The starting design was an antibody Fv modelled against a SWIM-type domain-containing protein from Anaerolineaceae. All structures and effects on binding described here were computed, not measured.

Target: MLQEATLKRLEKGLLGAANGLIKIVSRMTAKAPDGNTAILWEIFSRQSNPQGTTYFVGYKPATGEWRCTCPDFQKRGHKTPCKHILLAQVEHQQRVEEAQHG

Starting design: VH: EVQLVESGGGLVQPGGSLRLSCAASGFTLSNERMHWVRQAPGKGLEWVASILVMLWIISYADSVKGRFTISADTSKNTAYLQMNSLRAEDTAVYYCARRGAADGSYWGQGTLVTVSS VL: DIQMTQSPSSLSASVGDRVTITCRASQSIGKNLAWYQQKPGKAPKLLIYSDSSRSSGVPSRFSGSRSGTDFTLTISSLQPEDFATYYCQQYRDSPPTFGQGTKVEIK

Numbering is sequential along each chain. Antibody residues are marked heavy or light, and unmarked residues belong to the target.

The Fv sat mainly on the target's strands. CDR-H2 supplied a hydrophobic patch, with heavy L52 on L40 and F56, heavy L55 against F56, V57 and R67 to T69, and heavy W56 and I58 reaching P33. Heavy R33 lay on M28, L40 and F56, while heavy R99 formed a salt bridge with E42. Light Y49, Y91 and P96 covered V25, S26 and M28, respectively.

## Round 1: heavy G100H

Heavy G100H, in CDR-H3, was predicted to be beneficial. The glycine had only grazed E42, whereas the histidine packed against the strand residue T54. A ring here probably filled space that glycine left empty. This variant became the parent sequence.

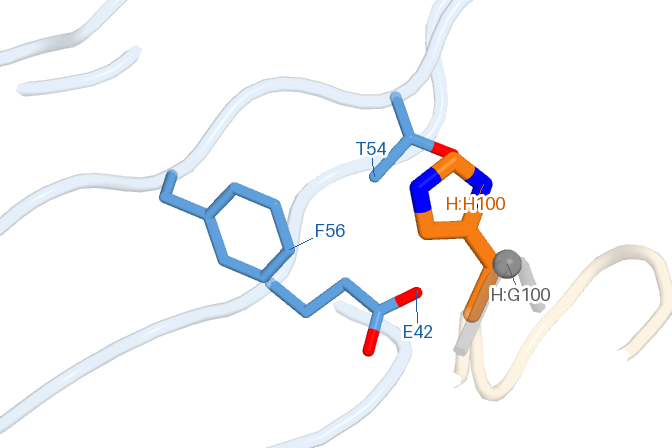
Heavy G100H near E42, T54 and F56, with the old side chain gray, the new one orange and target residues blue. The close-ups each come from a single predicted structure, whose polar contacts are dashed; the text counts only contacts that most of the models share.

## Round 2: heavy A102K

With heavy A102K, also in CDR-H3, the design was predicted to bind much more tightly. Both residues packed on F44, but lysine's longer chain may have covered the ring better, despite bringing a positive charge near R46.

Elsewhere, heavy W56 gained a backbone hydrogen bond to K60, and light R92 paired backbone to backbone with T29. Heavy W56 lost packing on K60 and E65, as did heavy I57 on L40. Some of the gain may therefore have come from the interface resettling. The mutation was carried forward.

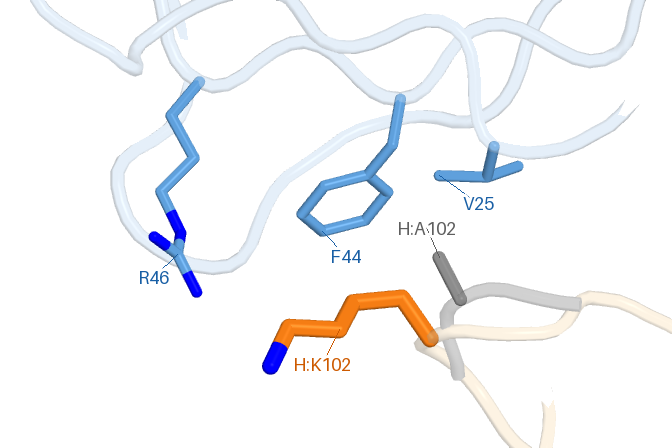
Heavy A102K with V25, F44 and R46.

## Round 3: light D93S

Light D93S, in CDR-L3, was far inferior by the score and was dropped. Aspartate had brushed M28 and T29, and serine brushed only M28. Heavy W56 lost its backbone bond to K60, while heavy N31 gained a hydrogen bond to Q74. These small changes hardly explain the penalty, though the aspartate may have supported the loop's shape.

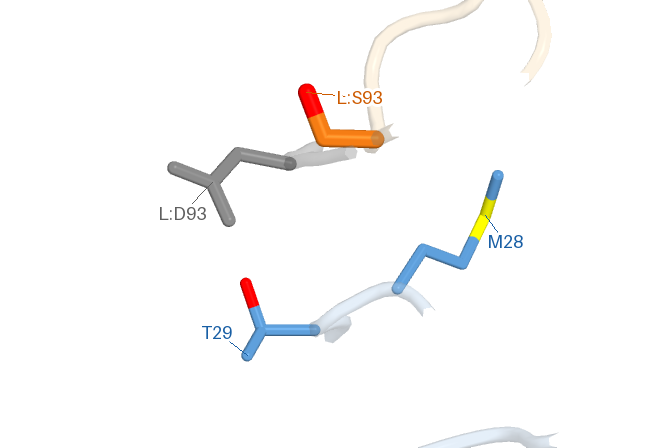
Light D93S beside M28 and T29.

## Round 4: heavy H100S

Heavy H100S was expected to be a much weaker binder. The histidine had packed on T54, but the serine variant could not be placed reliably on the target. Serine was plausibly too small to stand in for the ring, and histidine stayed.

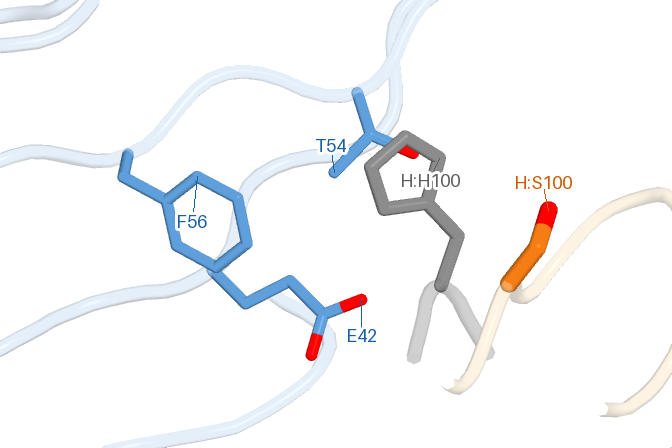
Heavy H100S with E42, T54 and F56.

## Round 5: heavy E32Y

The CDR-H1 mutation heavy E32Y was predicted to be strongly deleterious. Glutamate had made only marginal contact with F56, and with tyrosine the model found no convincing binding mode. Bulk or loss of charge could have been responsible, but the contacts cannot say which. The parent sequence was kept.

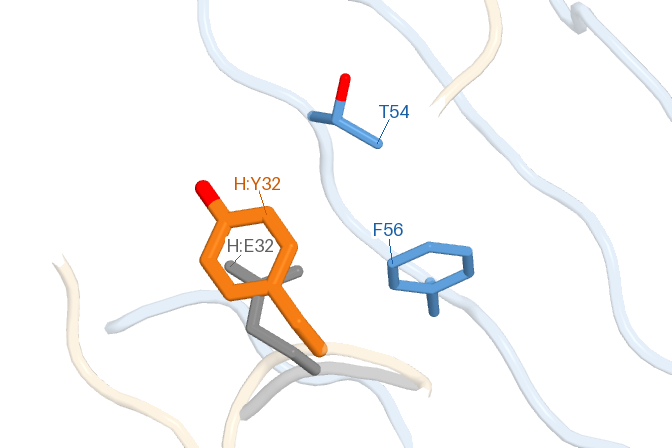
Heavy E32Y near T54 and F56.

## Round 6: light N32D

Light N32D, in CDR-L1, was predicted to bind more weakly. Asparagine had lightly touched S26 and R27. Aspartate did the same and also brushed V25, but formed no salt bridge with R27. Although heavy N31 gained a hydrogen bond to Q74 and heavy I57 returned to L40, an unpaired charge at the interface may have cost more. It was not adopted.

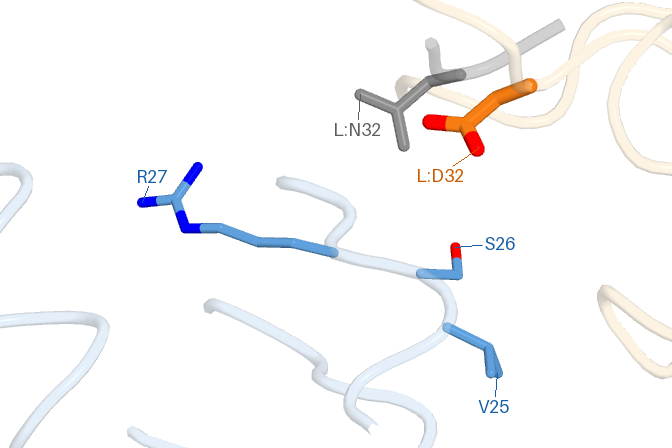
Light N32D alongside V25, S26 and R27.

## Round 7: light Y91N

Light Y91N, in CDR-L3, was predicted to be neutral. The tyrosine's packing on S26 gave way to glancing contacts with S26, R27 and M28, suggesting that the aromatic ring contributed little. With nothing gained, the parent sequence stood.

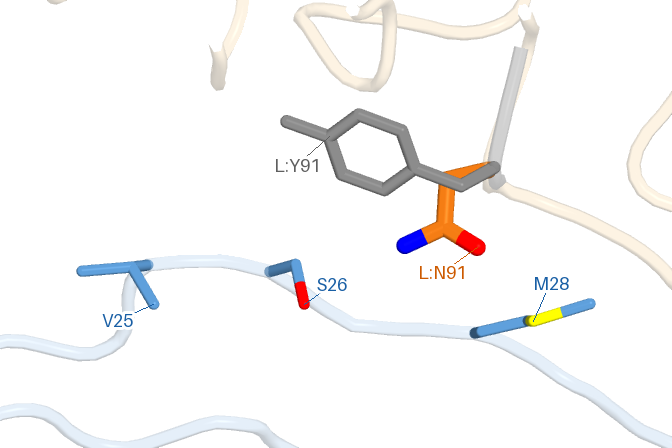
Light Y91N with V25, S26 and M28.

## Round 8: heavy E32F and light Y91H

Together, heavy E32F and light Y91H were far inferior by the score. The original residues had grazed F56 and packed on S26, respectively, while the variant's placement was too uncertain to assign contacts. Rounds 5 and 7 made the aromatic at heavy 32 the likelier cause, but neither mutation was tested alone. Both were discarded.

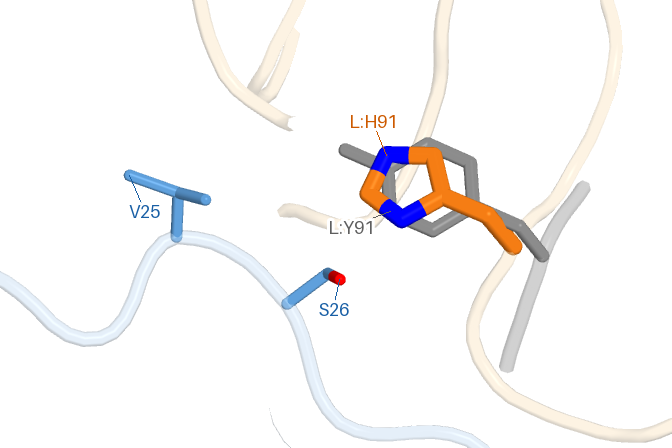
Light Y91H near V25 and S26, with the variant laid onto the parent sequence's pose.

## Round 9: light S53N

For light S53N, in CDR-L2, predicted binding was essentially unchanged. Neither side chain kept a consistent contact with the target, so this polar swap probably lay outside the working interface. Serine was retained.

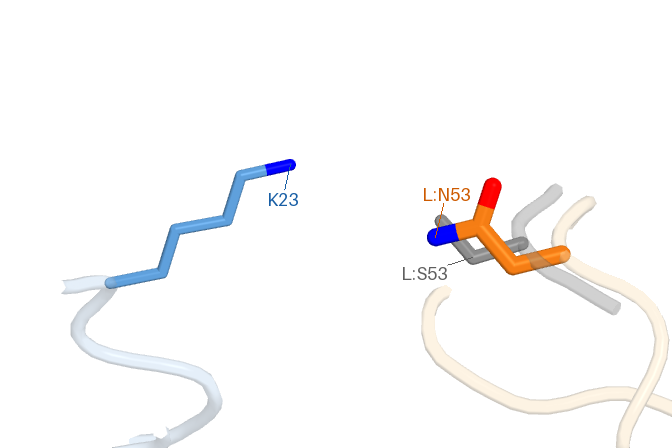
Light S53N and the target's K23.

## Round 10: heavy H100L

Heavy H100L was predicted to bind far more weakly and was rejected. Where histidine had rested on T54, leucine left the complex without a dependable pose. Taken with glycine and serine, this suggested that the site needed histidine's flat shape or polar nitrogens, and that hydrophobic bulk was not enough.

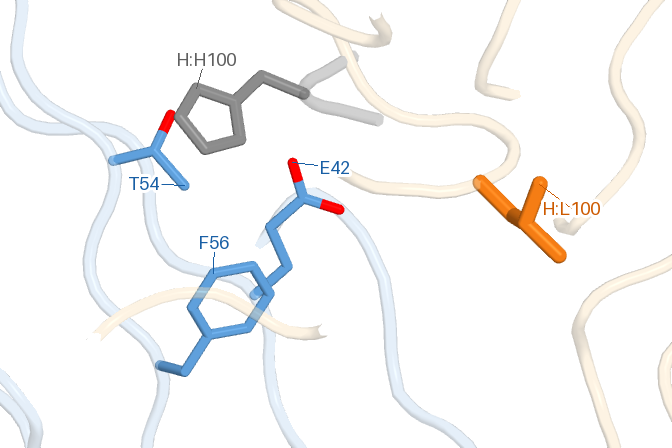
Heavy H100L with E42, T54 and F56, with the variant laid onto the parent sequence's pose.

## Round 11: heavy R33N and light G30E

The combination of heavy R33N in CDR-H1 and light G30E in CDR-L1 was superior by the score. Heavy R33 had packed on L40 and F56, and the shorter asparagine kept only F56. Light G30 had lacked a stable contact, whereas glutamate formed a salt bridge with the helix residue R95. Heavy W56 also regained its packing on E65.

The new charge pair could have helped, as could removing a positive charge from a hydrophobic patch, but their effects were not separated. Both mutations entered the parent sequence.

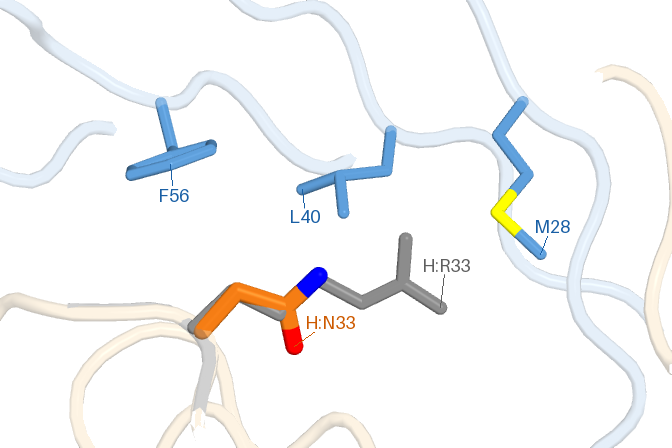
Heavy R33N with M28, L40 and F56.

## Round 12: heavy M54V

Heavy M54V, in CDR-H2, left the score about level. Methionine in this parent sequence packed on Q74, and valine packed on T69 instead. Both made a backbone hydrogen bond to R67, which may explain why the side chain mattered little. The salt bridge from heavy R99 to E42 reappeared without a net gain, and methionine stayed.

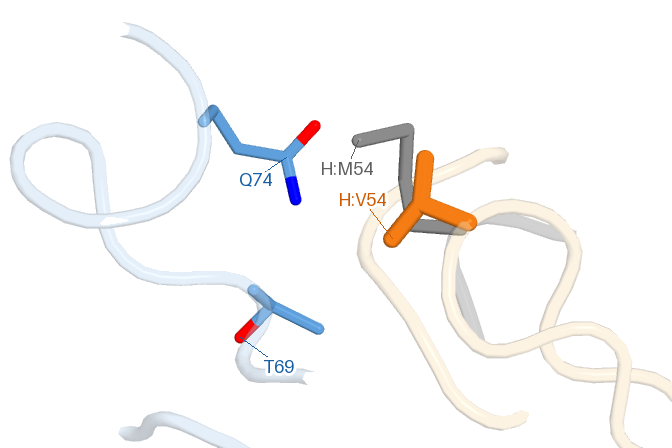
Heavy M54V with T69 and Q74.

## Round 13: heavy K102Q

Heavy K102Q was expected to bind about as well as the parent sequence and was not taken up. Glutamine preserved the packing on F44 and removed the like charge near R46. This implied that lysine's advantage over alanine came from size rather than charge, and that any repulsion was mild.

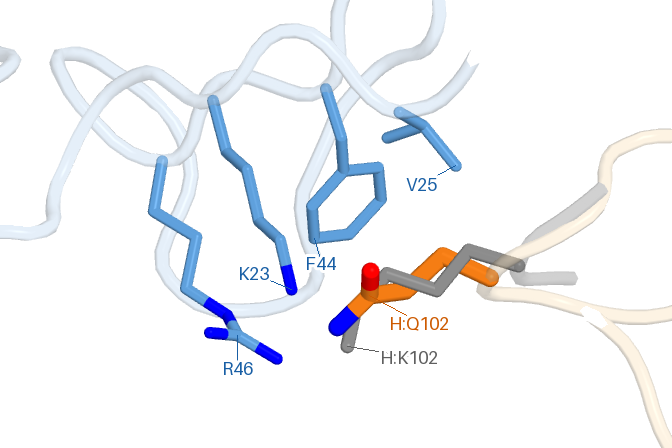
Heavy K102Q with K23, V25, F44 and R46.

## Round 14: heavy H100L and light N32Y

Pairing heavy H100L with light N32Y gave a variant expected to be a far weaker binder. Heavy H100 had by now packed on both T54 and F56, but leucine held no lasting contact. Light Y32 packed on S26, which asparagine had only brushed.

The backbone bonds from heavy M54 to R67 and heavy W56 to K60 disappeared, along with the contact between heavy Y60 and P33. New CDR-H2 packing on T69, K60 and L40 did not compensate. Given round 10, the leucine could have accounted for the loss, leaving the tyrosine's own effect unknown. Neither was kept.

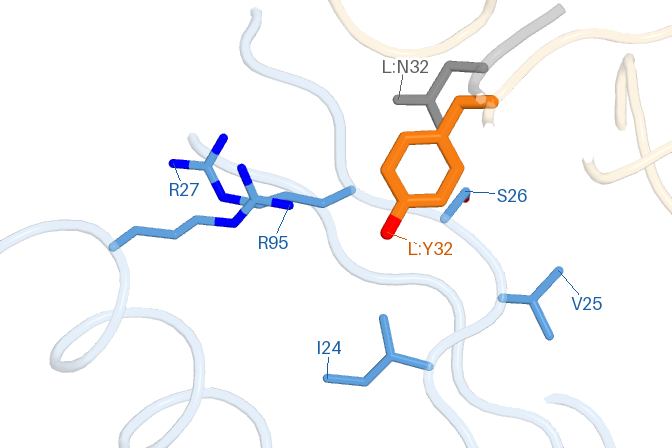
Light N32Y with I24, V25, S26, R27 and R95.

## Round 15: heavy K102H and light Y91I

Heavy K102H with light Y91I was predicted to be neutral overall. Histidine kept the F44 packing and hydrogen-bonded to R46, while isoleucine traded tyrosine's packing on S26 for faint contacts from S26 to M28. Heavy R99 paired with E42, heavy A101 packed on V25 and light N32 bonded to the R27 backbone, but heavy W56 left E65. Both positions had tolerated substitution before, although opposing effects could have cancelled here. The parent sequence was unchanged.

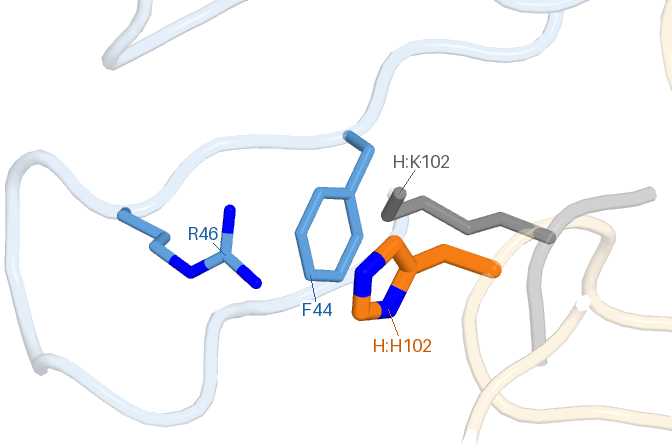
Heavy K102H beside F44 and R46.

## Round 16: heavy I58P

Heavy I58P, in CDR-H2, was predicted to be highly deleterious and was set aside. Isoleucine had packed on the loop residue P33, whereas proline only skimmed A32 and P33. Heavy L55 also lost C68 and T69, though heavy M54 picked up T69. Proline restricts the backbone and lacks an amide hydrogen, so it may have distorted the wider CDR-H2 patch.

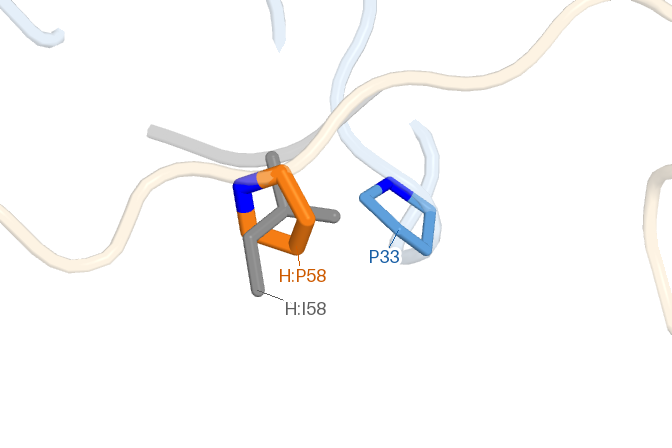
Heavy I58P next to P33.

## What the predictions favored

The best design came from round 11 and carried heavy R33N, G100H and A102K plus light G30E. It had a confidently modelled interface and was predicted to bind much more tightly than the starting design.

Final design: VH: EVQLVESGGGLVQPGGSLRLSCAASGFTLSNENMHWVRQAPGKGLEWVASILVMLWIISYADSVKGRFTISADTSKNTAYLQMNSLRAEDTAVYYCARRHAKDGSYWGQGTLVTVSS VL: DIQMTQSPSSLSASVGDRVTITCRASQSIEKNLAWYQQKPGKAPKLLIYSDSSRSSGVPSRFSGSRSGTDFTLTISSLQPEDFATYYCQQYRDSPPTFGQGTKVEIK

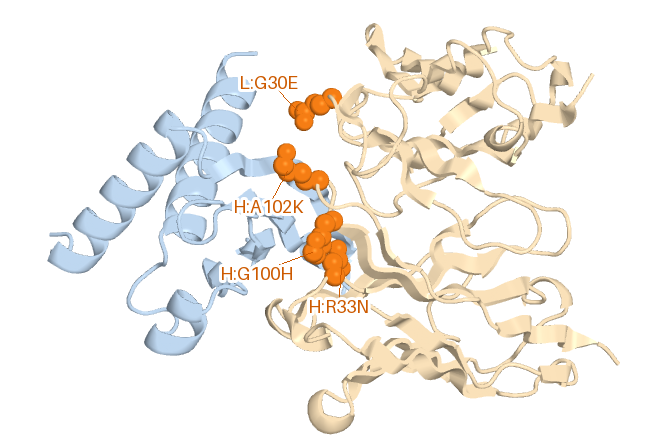
The final complex, with the target pale blue, the binder pale orange and side chains that differ from the start as orange spheres.

The predictions favored a hydrophobic CDR-H2, with heavy L52 and L55 around F56, heavy W56 on E65 and R67, and heavy I58 on P33. Backbone hydrogen bonds ran from this loop to K60 and R67, and from light R92 and S94 to T29. In CDR-H3, they favored histidine at heavy 100 against T54 and F56, and a side chain longer than alanine at heavy 102 on F44, whether lysine or glutamine. Glutamate at light 30, facing R95, was favored together with asparagine at heavy 33.

Heavy 54, light 53 and light 91 tolerated some variation. The changes to avoid, by these predictions, were serine or leucine at heavy 100, tyrosine and probably other aromatics at heavy 32, proline at heavy 58, aspartate at light 32 and serine at light 93. Several of these replaced residues that scarcely touched the target, so a sparse contact did not mean a position was free to change.